# A helical minibinder on the sheet of an HPF/RaiA protein

The surface we are looking at is mostly the open face of a β-sheet, bordered by loops and a helix. Histidines lie across it among hydrophobic side chains, with charged residues around the rim. It belongs to our target, an HPF/RaiA family ribosome-associated protein from Gammaproteobacteria.

The target's sequence is: MHIEINAADGVERSAALDDHIRERLERVERHHGNRLTQIIVHLKDTNARKGGVDKLCGMEARPTGLDPISVHAVDTDIYLAVRDASEKLDRAIEHRLGRQAAGQ

We start from this 84-residue minibinder: QRRRRRRRRYNRRRARRLIRELRREYGGIVDDLEDYVDNFFARNGDDDDDDDDDVDDAAQDQLEDIIEFYIDIFEDYRRRRRRQ

Predicted complex (target, then binder):
Amino acid sequence: MHIEINAADGVERSAALDDHIRERLERVERHHGNRLTQIIVHLKDTNARKGGVDKLCGMEARPTGLDPISVHAVDTDIYLAVRDASEKLDRAIEHRLGRQAAGQ
Amino acid sequence: QRRRRRRRRYNRRRARRLIRELRREYGGIVDDLEDYVDNFFARNGDDDDDDDDDVDDAAQDQLEDIIEFYIDIFEDYRRRRRRQ
């Protein structure tokens, strides 16, 4: 399973953030990795003028032979946005693949 | 206040158009975006208070940011498919 990380110019990309993303996605890979070709992570720092919830994390999973699945999370903290998005992604994939398994 | 209602209506139309385009061209599952949009504009059953439902400006800012984020994802997807 290949992980691609796309950070918009407003996001401070660091080794710590990359490690966090990959670590959060290890659960997804453990649960679904043999059914996924790629996960694409999108990070954006929105207009920070107002403060508050301004970090967006979107994740796109590409299951073999199925339509892509996309989720998002927002938080004031990019690390929490990544955590939340990864948890949403894991549940969304499980729901999609569980339905396929039940159908044969 | 009138500006807020116009903004809310515009954002609803924009978000629903984006969801349709994503389902048609992206072909992917965007249930999380659709759920967010539905919840943002949804009312509890029949207790819809339509008279003065001005969503807070900050909430509209966040909705617009999320819409623009998905637009960016979609444009990146199109670029990847075209690969030159």

Every structure here is a model, and computation alone decides whether a change strengthens binding, weakens it or leaves it alone.

The binder's third helix brings Ile29 to the target's Pro68 and Ser70, and Asp32 to its His72 and Lys88. From the fourth helix, Ile66 and Tyr70 also meet the target's His72, while Phe69 lies across the sheet. All replacements are in the binder, and each trial is compared with the running best.

## Ile66Lys

With Ile66Lys, the binder is predicted to bind far more weakly. This fourth-helix isoleucine rests on the target's His72 and Val74, whereas the lysine variant cannot be placed reliably. A charge is probably hard to accommodate in that spot. We keep isoleucine.

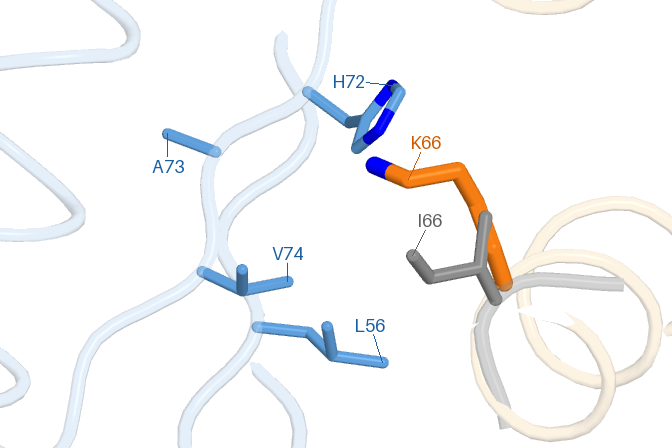
Ile66Lys, overlaid on the earlier pose near target His72 and Val74, with the old side chain gray, the new one orange and target residues blue. Dashes in these pictures mark polar contacts in a single prediction; the text counts only contacts that most of the models share.

## Tyr70Gln

Tyr70Gln is predicted to be beneficial. One turn along the helix, both tyrosine and glutamine pack against the target's His72 and hydrogen-bond to it. The slimmer amide may fit more easily, though the contacts show no difference. This becomes the running best.

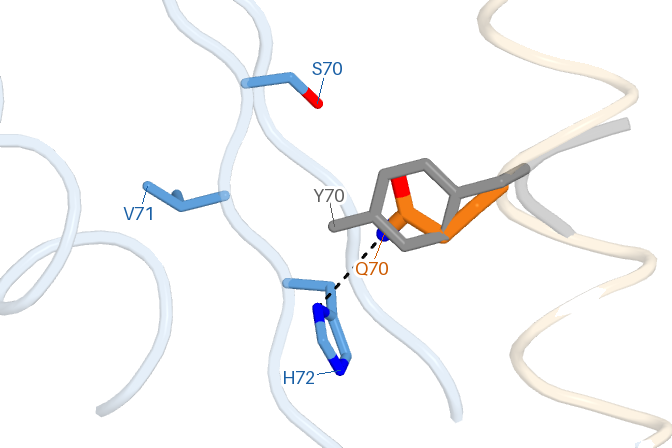
Tyr70Gln beside target Ser70, Val71 and His72.

## Ile73Val + Arg81Ala

Together, Ile73Val + Arg81Ala are predicted to be neutral. Valine still leans on the target's His42, and position 81, further along the fourth helix, has no lasting contact either way. The binder's Gln70 loses its hydrogen bond, apparently at little cost. Neither replacement is kept.

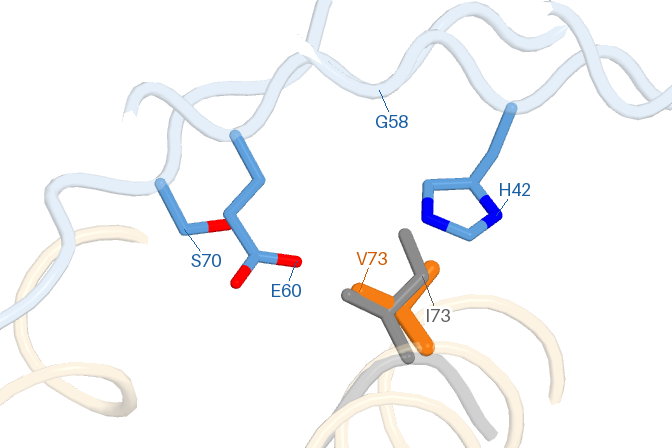
Ile73Val near target His42, Gly58 and Glu60.

## Asp61Glu

Asp61Glu leaves predicted binding about where it was. This fourth-helix aspartate only grazes the target's Lys50, and the longer glutamate finds no regular partner. Aspartate stays.

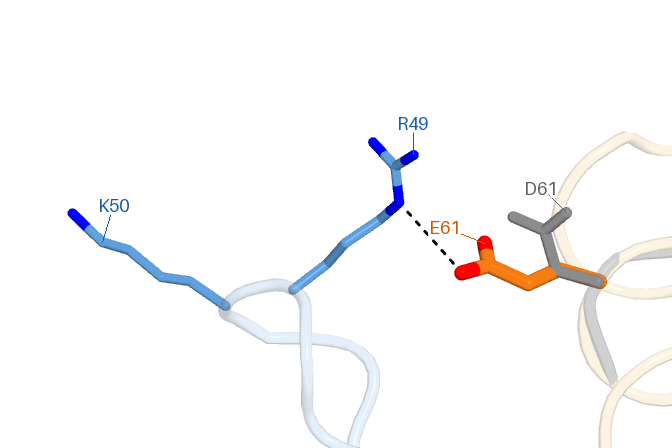
Asp61Glu near target Arg49 and Lys50.

## Ile29Lys + Phe69Leu

Ile29Lys + Phe69Leu is predicted to be strongly deleterious. Ile29 sits against the target's Pro68 and Ser70, and Phe69 covers its His42, Lys44, Leu56, Cys57 and Gly58. The variant yields no dependable complex. Either the new charge or the missing ring could be responsible, and we drop both replacements.

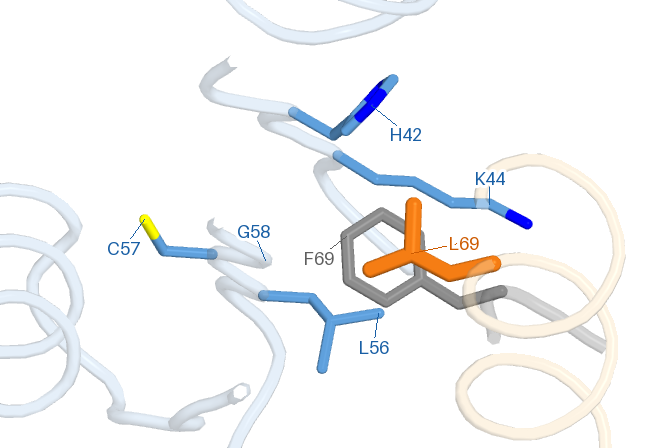
Phe69Leu over target His42, Lys44, Leu56, Cys57 and Gly58.

## Gln62Glu

For Gln62Glu, the prediction is neutral. From the fourth helix, glutamine brushes the target's Asp54 and Val74, and glutamate brushes only the valine. Such light contact seems to leave room for a charge, but we stay with glutamine.

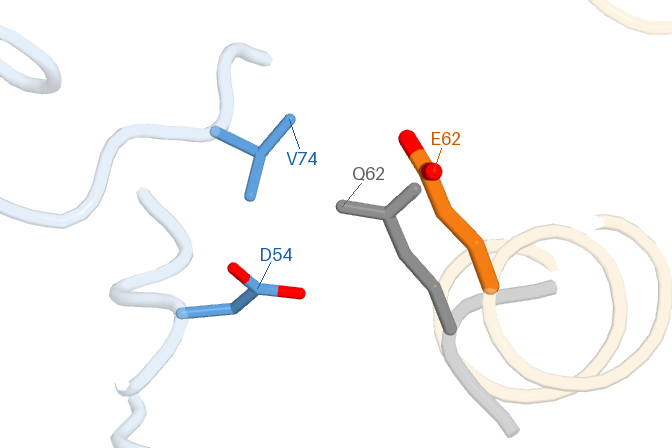
Gln62Glu near target Asp54 and Val74.

## Ile29Thr + Ile66Leu

Carrying Ile29Thr + Ile66Leu, the design is predicted to bind more weakly. Threonine trades packing on the target's Pro68 and Ser70 for a hydrogen bond to that proline's backbone. Leucine keeps the target's His72 but loses its Val74. The hydrogen bond may be poor compensation for the packing, though we cannot separate the two replacements. Both are set aside.

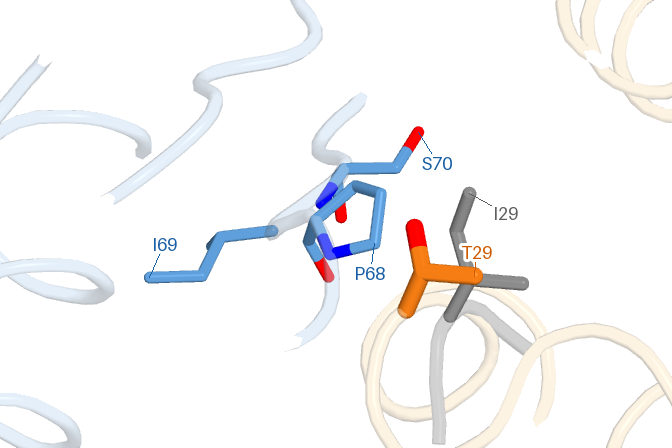
Ile29Thr beside target Pro68, Ile69 and Ser70.

## Tyr77Val

Tyr77Val is predicted to make little difference. Late in the fourth helix, tyrosine touches the target's Arg62 and Pro68, while valine touches its Glu60 and Pro68. The binder's Arg80 gains packing on the target's Ile40 and Arg62, but its Asp76 comes near the like-charged target Glu60. These shifts may cancel, and tyrosine remains.

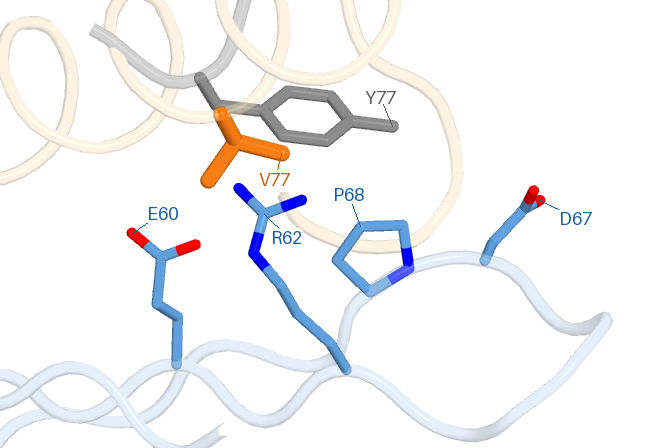
Tyr77Val near target Glu60, Arg62 and Pro68.

## Gln70Ala + Arg80Leu

Much weaker binding is predicted for Gln70Ala + Arg80Leu. Gln70 engages the target's His72. Arg80, near the end of the same helix, forms a salt bridge with the target's Glu4, although it also lies near the target's positive Arg62. Neither new side chain can supply those polar bonds, and the variant's placement is uncertain. We cannot tell which matters more, and keep neither.

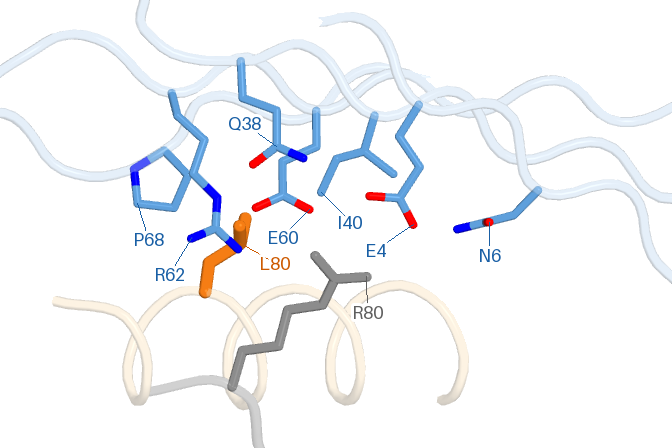
Arg80Leu, overlaid on the earlier pose near target Glu4, Glu60 and Arg62.

## Glu68Asp

Glu68Asp is predicted to be neutral. This fourth-helix glutamate just reaches the target's Lys44 and Arg49, and the shorter aspartate falls out of contact. The binder's Ile29 and Tyr77 pick up packing on the target's Glu60, with no net gain. We retain glutamate.

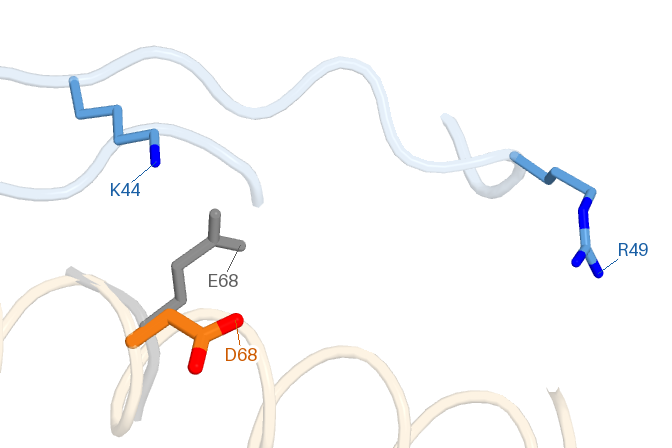
Glu68Asp near target Lys44 and Arg49.

## Asp65Asn

With Asp65Asn, predicted binding is essentially unchanged. Both side chains reach from the fourth helix to Thr46 in a target loop, so the charge seems dispensable. Elsewhere, the binder's Asp32 loses its salt bridge to the target's Lys88, and Gln70 its packing on the target's His72. The running best stands.

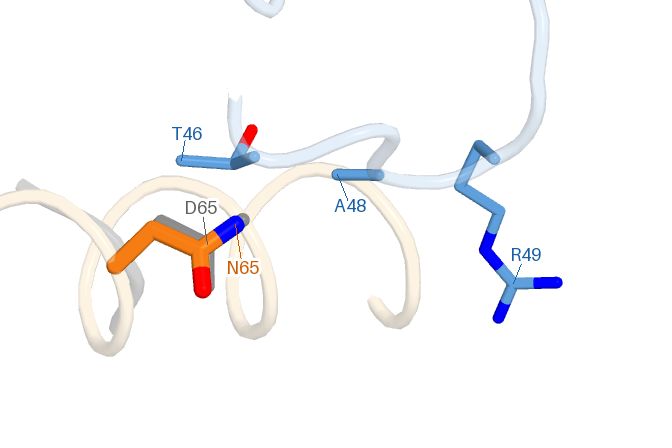
Asp65Asn near target Thr46, Ala48 and Arg49.

## Arg7Glu + Asp76Lys

Reversing two charges with Arg7Glu + Asp76Lys is predicted to be neutral. Position 7, in the first helix, is away from the target. In the fourth, Asp76 skims the target's His42, and lysine makes no sustained contact. Neither goes forward.

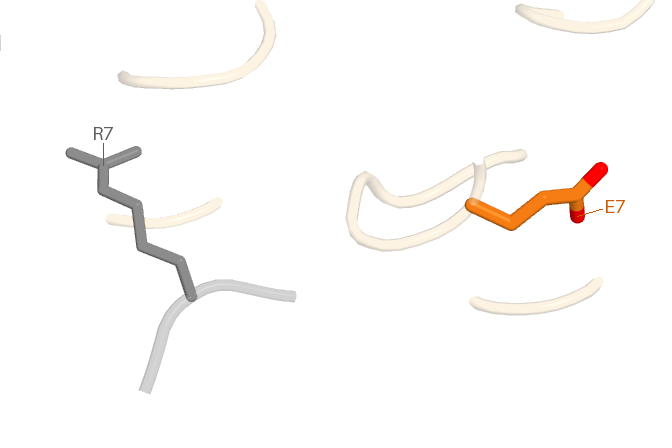
Arg7Glu, with the old binder overlaid on the new pose and no target residue close enough to draw.

## Asp61Pro + Phe69Met

The Asp61Pro + Phe69Met variant is predicted to bind far more weakly. Asp61 hardly meets the target's Lys50, but Phe69 spans the patch around its Gly58, and no trustworthy arrangement emerges without them. Methionine lacks the flat ring, while proline could disturb the fourth helix. Either might explain the result, and both are discarded.

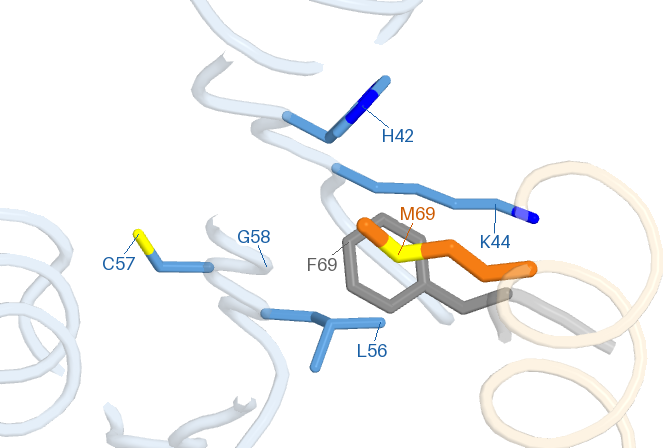
Phe69Met over target His42, Lys44, Leu56, Cys57 and Gly58.

## Arg5Asp

Arg5Asp has no appreciable predicted effect. Neither side chain engages the target from the first helix, which probably explains the tolerance. Arginine stays.

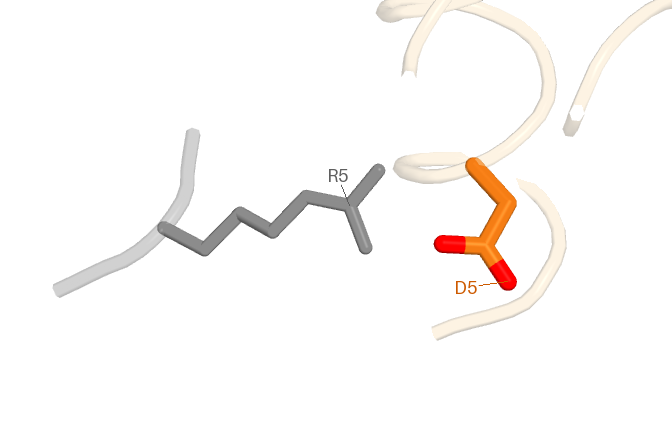
Arg5Asp, with the old binder overlaid on the new pose and no target residue in range.

## Tyr77Met

Tyr77Met is predicted to bind about as tightly as the running best. Like valine, methionine keeps the target's Pro68 and exchanges its Arg62 for Glu60. The binder's Arg80 gains packing on the target's Ile40, and Gln70 gives up its hydrogen bond. A ring seems optional here, but tyrosine is retained.

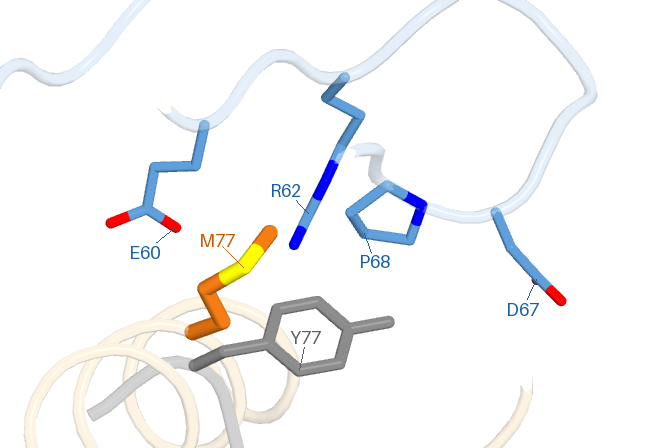
Tyr77Met near target Glu60, Arg62 and Pro68.

## Ile29Met + Ile66Val

With Ile29Met + Ile66Val, the binder is predicted to bind more tightly. Methionine preserves the packing on the target's Pro68 and Ser70. Valine holds the target's His72 and loses its Val74, just as leucine did, so that loss alone cannot explain the earlier setback. The hydrophobic fit may be subtly better, but the contacts do not say how, or which replacement helps. Both enter the running best.

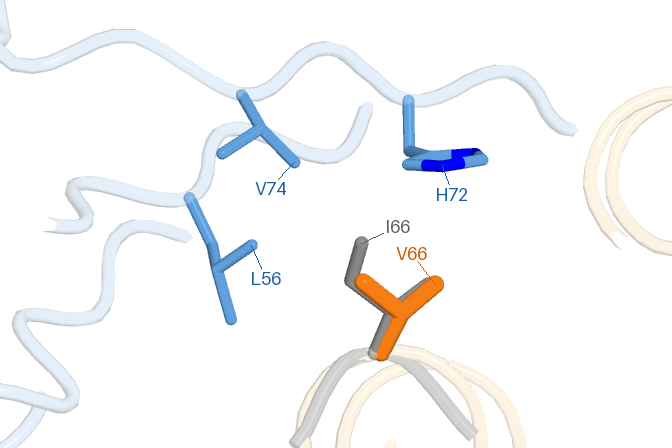
Ile66Val near target Leu56, His72 and Val74.

## Asp76Asn

Asp76Asn is predicted to be beneficial. Aspartate only skims the target's His42, and asparagine has no persistent contact. The gains appear on the binder's third helix, where the Gly28 backbone hydrogen-bonds to the target's Arg96 and Asp31 forms a salt bridge with it. An uncharged side chain may let the binder settle differently, though that link is an inference. We carry asparagine forward.

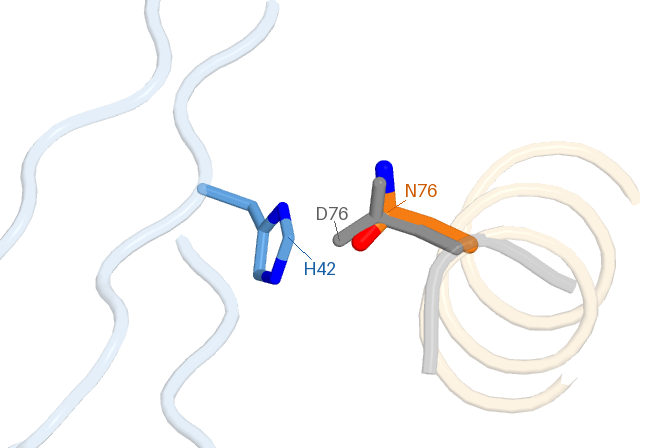
Asp76Asn near target His42.

## Asn76Gln

Asn76Gln is predicted to be neutral. The longer amide lightly touches the target's Asn6 and His42, where asparagine has no steady partner. Either amide seems to serve, and we keep asparagine.

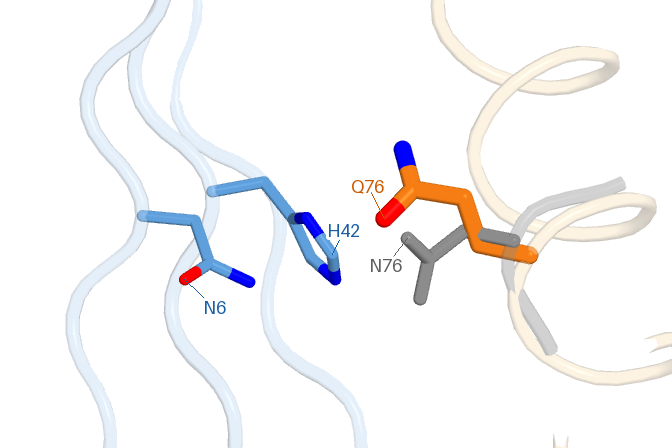
Asn76Gln near target Asn6 and His42.

## The assembled design

The best design overall carries Ile29Met + Ile66Val + Tyr70Gln + Asp76Asn. It is predicted to bind far more tightly than the starting design, with a confidently modelled interface.

Its sequence is: QRRRRRRRRYNRRRARRLIRELRREYGGMVDDLEDYVDNFFARNGDDDDDDDDDVDDAAQDQLEDVIEFQIDIFENYRRRRRRQ

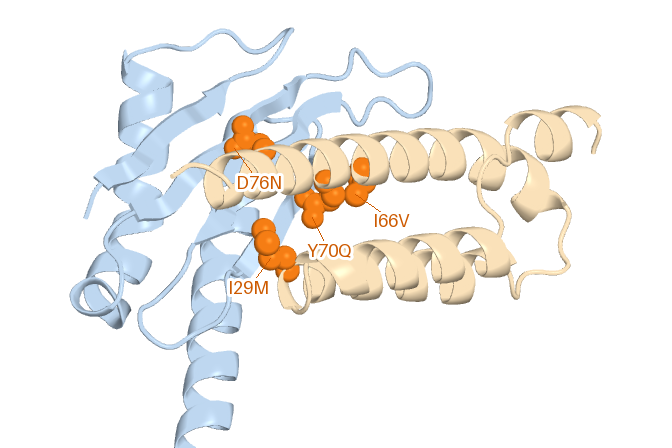
The whole final complex, with the target pale blue, the binder pale orange and side chains that differ from the start as orange spheres.

## What this target wants

The predictions favor two helices packed across the sheet. The binder's Phe69 has the broadest footprint, over the target's His42, Lys44, Leu56, Cys57 and Gly58. Keeping that ring is prudent, although it was never replaced alone. Around the target's His72, the models favor a compact hydrophobic residue at binder position 66 and glutamine over tyrosine at 70, alongside the binder's Asp32 and Tyr36. Position 29 appears to suit methionine or isoleucine against the target's Pro68 and Ser70. Positions 73 and 77 accept other hydrophobic side chains.

At the rim, the final model pairs the binder's Asp31, Asp32, Asp65 and Arg80 with the target's Arg96, Lys88, Arg49 and Glu60, respectively. Some of these bridges come and go without changing predicted binding. Binder position 76 does best with an uncharged amide, while the first-helix charges tested matter little.

The clearest thing to avoid is lysine at binder position 66. The paired replacements also argue, less directly, against a polar residue at 29, proline at 61, or stripping the polar groups from 70 and 80 together.